# Fitting a minibinder to a YhcH/YjgK/YiaL family protein

A tyrosine sits on a strand of the target, a YhcH/YjgK/YiaL family protein from Trichococcus. Together with its strand neighbours, a nearby helix and a loop, it forms a largely nonpolar site with some acidic side chains. The binder is a helical miniprotein of 70 residues.

Target sequence: MIYDYVKNLDVYAALLPRLANYKNFLADSKELAVGRYELPDGDFVLIQEGTTKPVSEGKFEAHEKFLDLQVVVAGQEQIKWQNVALLSETAAYDPATDKVNFSGEGDVLSITEGMFYIMFPQDGHMACVHLDAPSPYRKLVIKIKL

Starting binder: NDSNLTPEELAKKLQAEIERRGGYNPIQALVELQLIADEYKREGRDFTVDELFAEYDRRRAAAKRARRAQ

In silico complex, binder last:
């Protein structure tokens, strides 16, 4: 799992070369309408807005076809993370949604405006949650095809 | 008339045309052209790829003028 500020995105480009293609897009994408947009090479981006939910209502998920690059462009969220090897599968992988679900315990991280995180297939996560109070957010979810 | 293409077919055609024309940011243009196509679909308006580019070019020029006026 990677968790950093967008200004540091280039640090990870040797590991994930397609990040270099997305850094300028992320800087200029603030006015896009909520929706799904196709990207080159089978990637796509989701533009999302919402309000966080209590962490107790979240479920761990992971993905197999796509790697998540998630960027908070306004507001904030918290996420809960754990390596899937330390979680228990509760729902089998669904290829239609690219999701497998888990139960268990993990660590909470705060994602504020201008931050990103990257979730690999081994990264079990709950997104858009909170420990204390609901928070509005706007985020980009770039799905990078594996 | 390109209004009947699936989202995936339209995106493929837009990407090829972005590359052929040159002078565009390949990701930003692809996303913005899809945004314009979605707006036209909601308005019940048919379109071609050439019309999408014409509108995108108009928006880029207008944004540059607005930025210089500040």
């Amino acid at each position: 799992m990677i968790y950093d500020y967008v200004k540091n995105l280039d640090v990870y480009a040797a590991l994930l070369p397609r990040l270099a293609n997305y850094k300028n897009f992320l800087a200029d994408s603030k006015e896009l309408a909520v929706g799904r947009y196709e990207l080159p090479d089978g990637d796509f981006v989701l533009i999302q807005e919402g309000t966080t939910k209590p962490v107790s209502e979240g479920k761990f998920e992971a993905h197999e076809k796509f790697l998540d690059l998630q960027v908070v462009v306004a507001g904030q969220e918290q996420i809960k993370w754990q390596n899937v090897a330390l979680l228990s599968e509760t729902a089998a992988y669904d290829p239609a949604t690219d999701k497998v679900n888990f139960s268990g315990e993990g660590d909470v991280l705060s994602i504020t405006e201008g931050m990103f995180y990257i979730m690999f297939p081994q990264d079990g996560h709950m997104a858009c949650v909170h420990l204390d109070a609901p928070s509005p957010y706007r985020k980009l979810v770039i799905k990078i095809k594996l | 008339n390109d209004s009947n293409l699936t989202p995936e077919e339209l995106a493929k055609k837009l990407q090829a045309e972005i590359e052929r024309r040159g002078g565009y940011n390949p990701i930003q243009a692809l996303v913005e052209l899809q945004l314009i196509a979605d707006e036209y679909k909601r308005e019940g308006r048919d379109f071609t790829v050439d019309e999408l580019f014409a509108e995108y070019d108009r928006r880029r020029a207008a944004a540059k003028r607005a930025r210089r006026a500040q």

All structures and binding effects described here are computed by a prediction model, and none is measured in a laboratory.

Binder helix 2 supplies most of the starting interface. Its I27, L30, V31, Q34 and L35 lie across a target surface that includes F25 in the helix, L32 and A33 in the loop, and Y37 through P40 in the strand. From helix 1, A11 meets target E38 and Q15 meets target P40. Each step mutates the best binder so far, called the reference, and is compared with it.

## Step 1: What does R65->A do?

Prediction: R65->A is computed to be neutral. Neither side chain at this helix 3 position keeps in touch with the target, which probably explains the indifference. The starting design remains the reference.

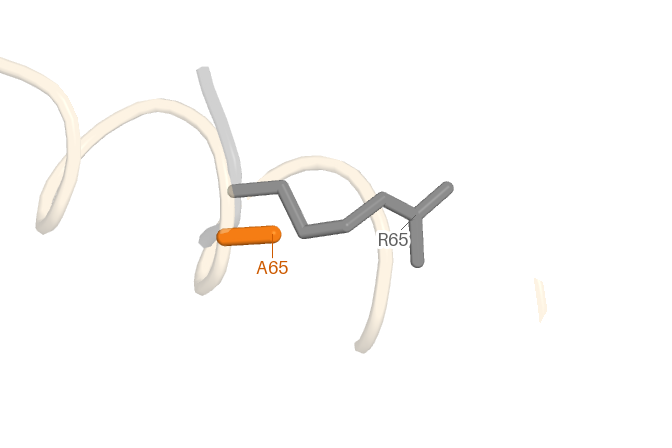
R65->A, with no target residue near enough to draw; close-ups show the old side chain in gray, the new one in orange and target residues in blue. In every panel, a dashed line is a polar contact in that particular model; a bond that most other predictions lack is treated as absent in the text.

## Step 2: How do Q15->I and Q28->A fare together?

Prediction: The pair leaves predicted binding about the same and is not kept. In helix 1, isoleucine rests on target P40 as glutamine did. In helix 2, alanine gives up only a glancing contact with target F25 and D28.

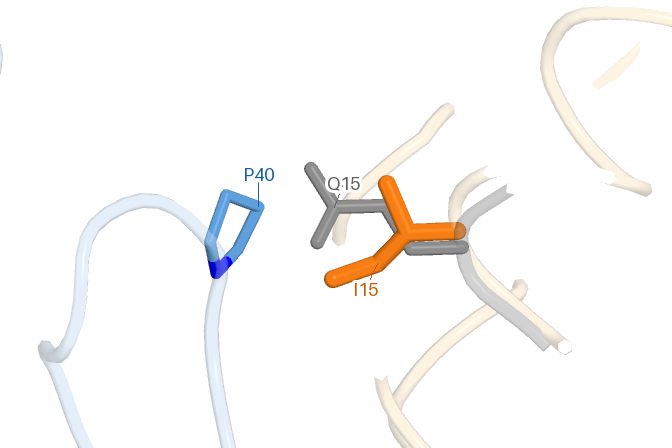
Q15->I beside target P40.

## Step 3: What comes of Q28->L?

Prediction: Q28->L makes a better predicted binder and becomes the reference. Where glutamine only grazed target F25 and D28, leucine settles against both and reaches target L32. Binder E32 also gains contact with that loop leucine. A nonpolar side chain plausibly suits this greasy patch better than an amide.

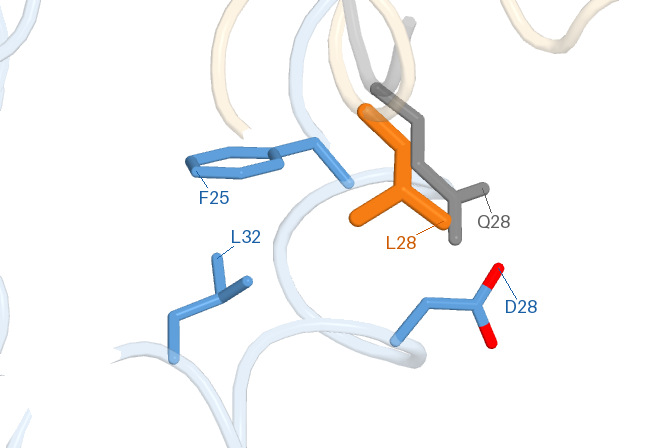
Q28->L with target F25, D28 and L32.

## Step 4: How does I27->M compare?

Prediction: I27->M is expected to reduce affinity sharply, so isoleucine stays. Methionine keeps this helix 2 position's contacts with target Y22, F25 and P40 and adds N21, but binder L28 loses target F25. The longer, more flexible chain may disturb the packing next door.

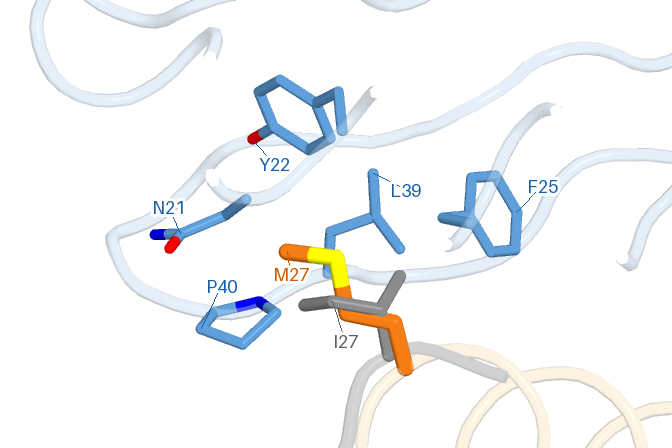
I27->M among target N21, Y22, F25, L39 and P40.

## Step 5: What happens with Q34->K?

Prediction: Q34->K is computed to be highly unfavorable and is dropped. This helix 2 glutamine lies against target Y37 and E38 and hydrogen-bonds to the E38 backbone. With lysine, the binder cannot be placed reliably. Losing the amide's hydrogen bond is a likely cause, though there are no trustworthy new contacts to inspect.

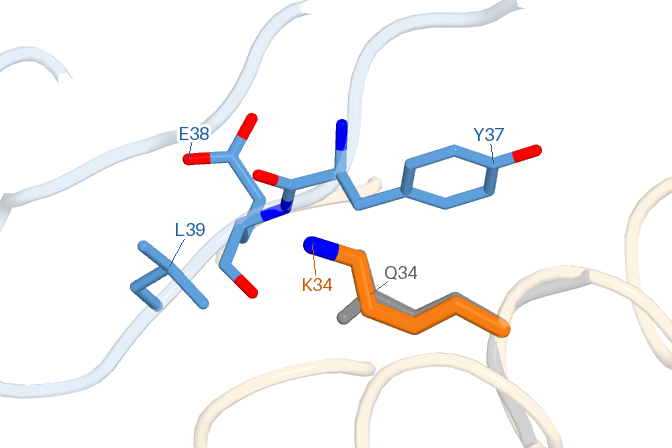
Q34->K, overlaid on the earlier design's pose, with target Y37, E38 and L39.

## Step 6: What do Q15->Y and E32->S do together?

Prediction: The combination is expected to enhance affinity, and both mutations enter the reference. Tyrosine keeps the contact with target P40, while serine in helix 2 only brushes the target L32 that glutamate leaned on. Aromatic rings often stack well on proline, which could explain the gain, but neither mutation is tested alone here.

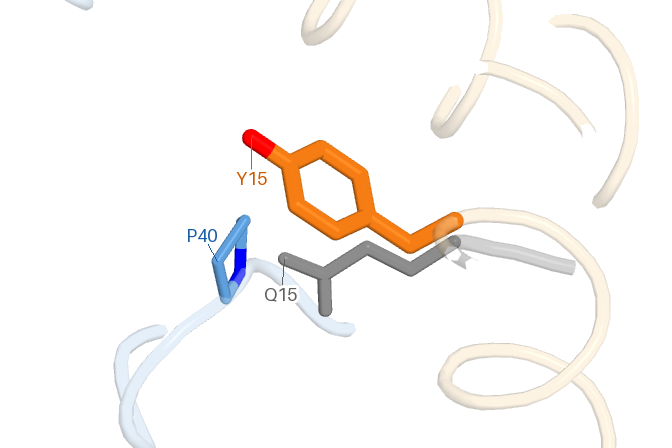
Q15->Y next to target P40.

## Step 7: What is the effect of V31->A?

Prediction: V31->A gives a much poorer predicted binder, and valine is retained. In the middle of the binding face, valine touches target F25 and Y37. Alanine keeps Y37 but trades F25 for target L32, and binder L35 loses target A33. A lone methyl group probably leaves this space underfilled.

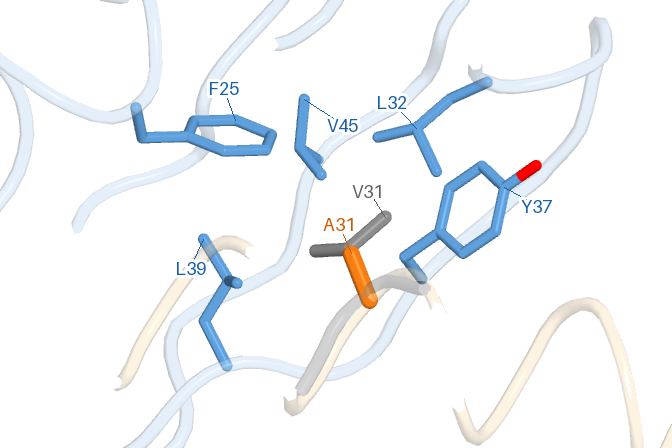
V31->A facing target F25, L32, Y37, L39 and V45.

## Step 8: How do Y15->F and Q34->R fare together?

Prediction: The pair is far inferior by the score and is set aside. The reference has Y15 on target P40 and Q34 bonded to the target E38 backbone, whereas the variant has no dependable placement. Phenylalanine preserves the ring, so suspicion falls on arginine, although this step cannot separate them.

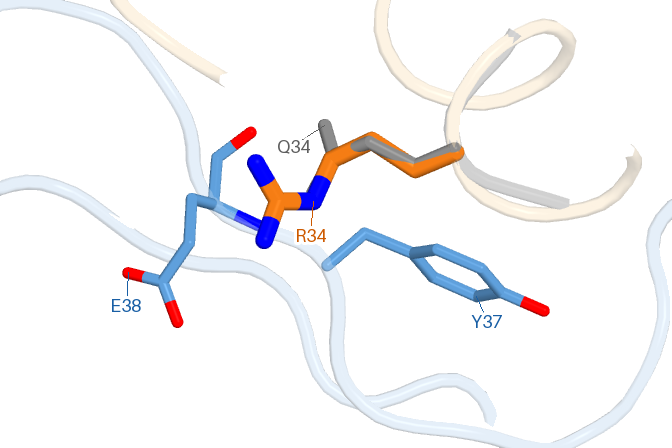
Q34->R, superimposed on the earlier design's pose, near target Y37 and E38.

## Step 9: What follows from E8->R with I27->V?

Prediction: Together they are computed to be strongly unfavorable, and neither is kept. In helix 1, position 8 swaps one like-charge neighbour, target E38, for another, target R36. Valine holds target Y22 and F25 but loses P40, while binder V31 gains target L32. Shorter reach, the new repulsion or both could be responsible.

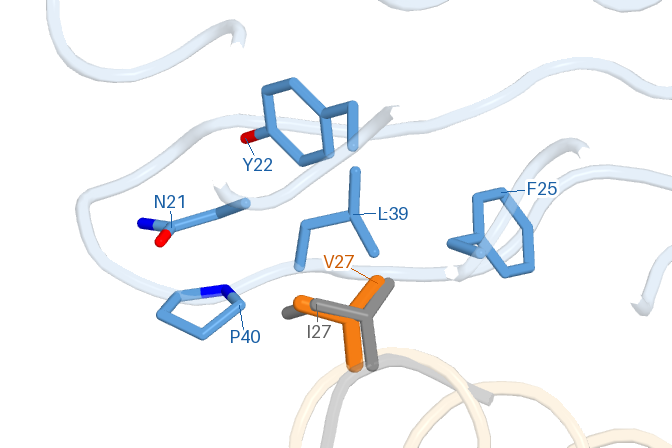
I27->V with target N21, Y22, F25, L39 and P40.

## Step 10: What does Y15->T do?

Prediction: Y15->T is expected to reduce affinity, so tyrosine stays. Threonine does not maintain the contact with target P40 that glutamine, isoleucine and tyrosine all make. This suggests that position 15 needs enough size to reach the proline.

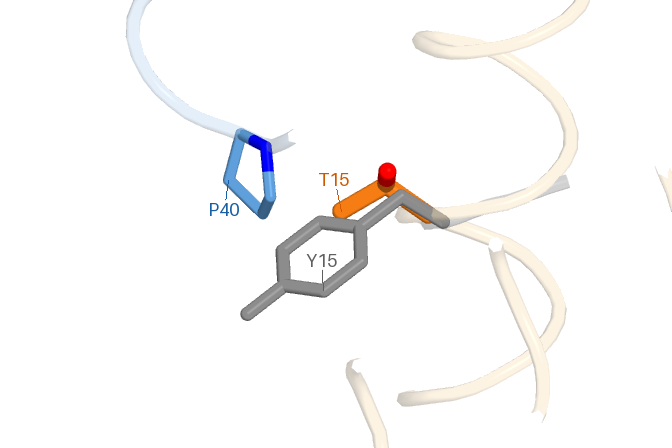
Y15->T alongside target P40.

## Step 11: How does L35->I compare?

Prediction: L35->I is superior by the score and becomes the reference. This helix 2 leucine contacts target L32 and A33, and isoleucine keeps both while adding Y37. The two side chains are the same size, so branching nearer the backbone seems to fit better between loop and strand.

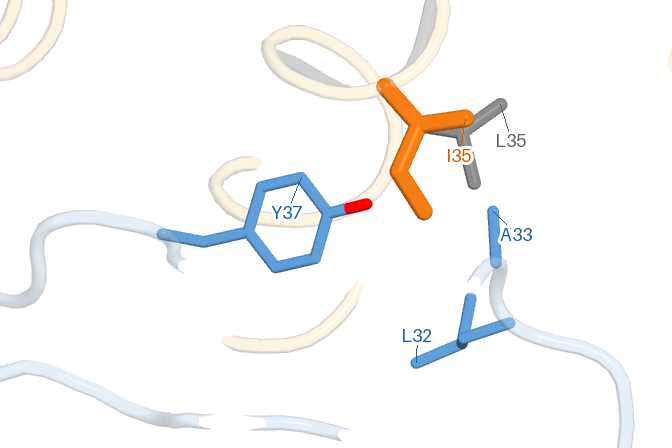
L35->I with target L32, A33 and Y37.

## Step 12: What happens with L30->N?

Prediction: L30->N yields a far poorer predicted binder and is discarded. From helix 2, leucine covers target L39 and P40, whereas asparagine makes no lasting contact. Binder I27 also loses target P40 and picks up N21. A small polar amide is presumably a poor partner for this nonpolar stretch.

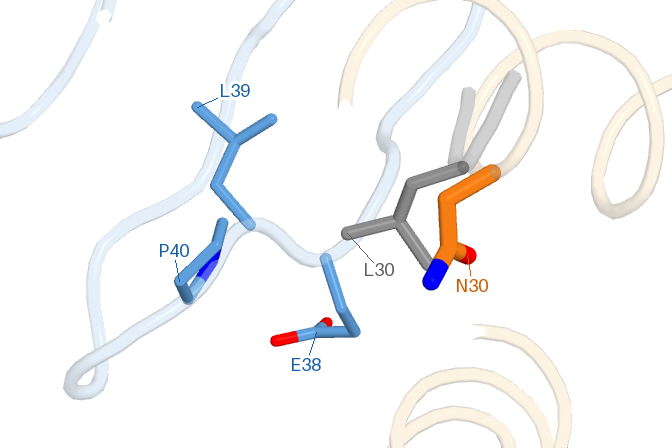
L30->N opposite target E38, L39 and P40.

## Step 13: What comes of Q34->L with I35->S?

Prediction: The pair is expected to reduce affinity greatly, and the reference stands. Leucine still touches target Y37 but loses E38 and its backbone hydrogen bond. Serine touches and hydrogen-bonds to target Y37 but lets go of L32 and A33.

Elsewhere, binder A11 loses target E38 and binder I27 loses target P40, though binder V31 gains target L32. The new contacts apparently cannot offset the losses, and either mutation may contribute.

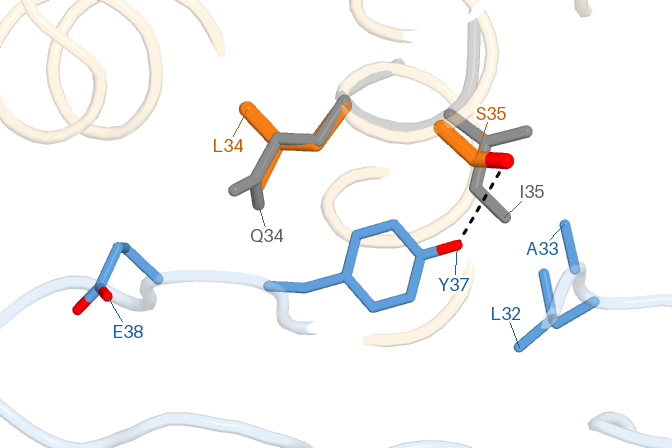
I35->S and Q34->L with target L32, A33, Y37 and E38.

## Step 14: What is the effect of I27->W?

Prediction: I27->W is computed to be unfavorable and is not adopted. Tryptophan retains target Y22, F25 and P40 and adds N21 and L39, so the contacts alone do not explain the decline. Taken with the methionine result, it suggests that shape matters more here than wider coverage.

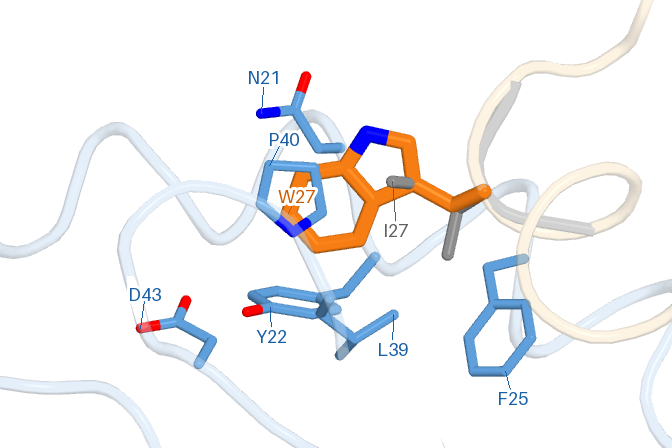
I27->W among target N21, Y22, F25, L39, P40 and D43.

## Step 15: What does Q34->R do alone?

Prediction: Q34->R makes a much poorer predicted binder, so glutamine remains. Its fit against target Y37 and E38 gives way to an uncertain binding position. Arginine is therefore enough to account for a drop like that in step 8, leaving the effect of Y15->F unknown.

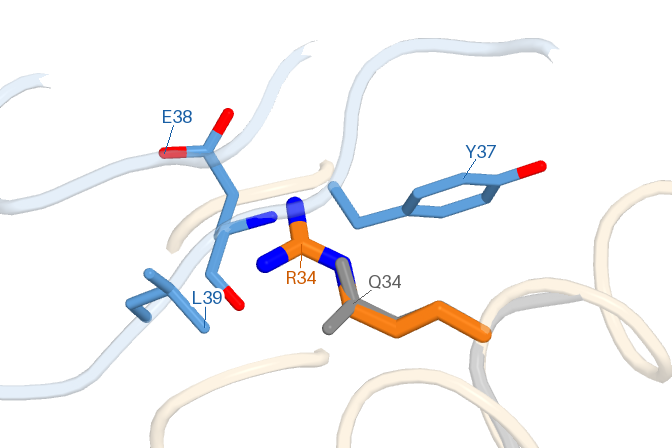
Q34->R, placed on the earlier design's pose, with target Y37, E38 and L39.

## Step 16: How does Q34->I fare?

Prediction: Q34->I is far inferior by the score and is rejected. Again no convincing arrangement on the target emerges. Isoleucine is uncharged, so positive charge cannot be the whole problem at this position. Every replacement tried lacks the amide that bonds to the target E38 backbone, which is the likelier common cause.

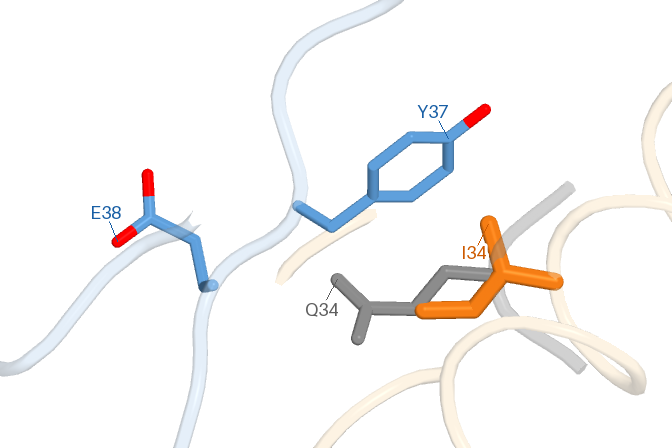
Q34->I near target Y37 and E38.

## Step 17: What do L30->M and V31->M do together?

Prediction: The pair is computed to be very unfavorable, and the reference is unchanged. Leucine sat on target L39 and P40 and valine on target F25 and Y37, but the variant cannot be positioned with confidence. Methionine is also nonpolar, so length or shape is probably at fault at one or both positions.

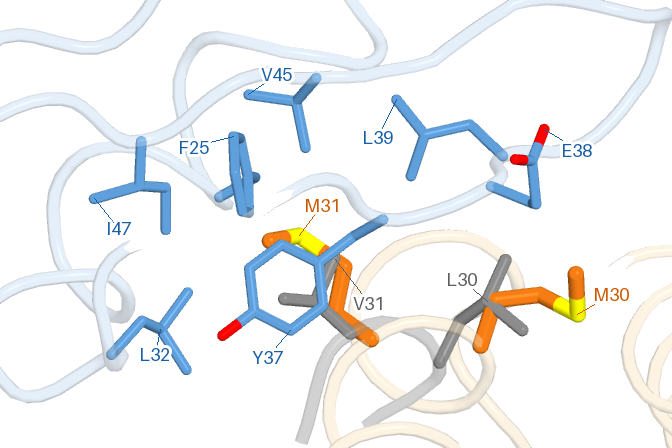
V31->M and L30->M with target F25, L32, Y37, E38, L39, V45 and I47.

## The resulting design

The best design comes from step 11 and carries Q15->Y, Q28->L, E32->S and L35->I. It is a far better predicted binder than the start, and its interface is modelled with confidence.

Final binder: NDSNLTPEELAKKLYAEIERRGGYNPILALVSLQIIADEYKREGRDFTVDELFAEYDRRRAAAKRARRAQ

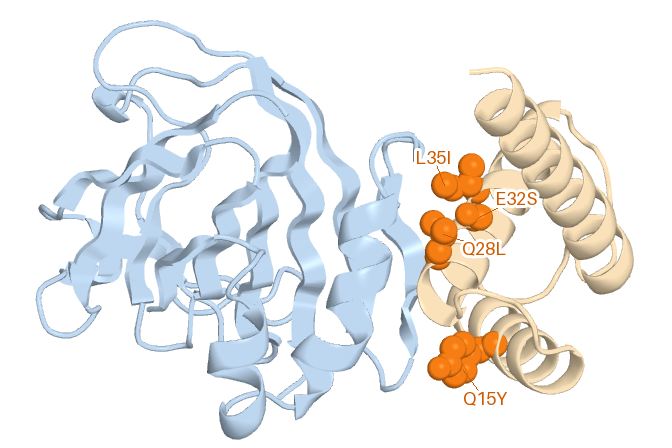
The whole final complex, with the target in pale blue, the binder in pale orange and side chains that differ from the start as orange spheres.

## What this target wants from a binder

The predictions favor a nonpolar face on binder helix 2, together with a glutamine at position 34 that hydrogen-bonds to the target E38 backbone. That face does best with branched aliphatic side chains. I27 fits against target Y22, F25 and P40, and L28 against target F25, D28 and L32. L30 covers target L39 and P40, V31 spans target F25 and Y37, and I35 links the target's loop to Y37. On helix 1, they favor a residue at position 15 that reaches target P40, with tyrosine doing best in the company of binder S32.

The predictions argue against replacing binder Q34 with basic or aliphatic residues, shrinking V31, making L30 polar or cutting Y15 down to threonine. They also disfavor methionine or tryptophan at position 27 and paired methionines at 30 and 31, which suggests that this site rewards a close fit more than added bulk.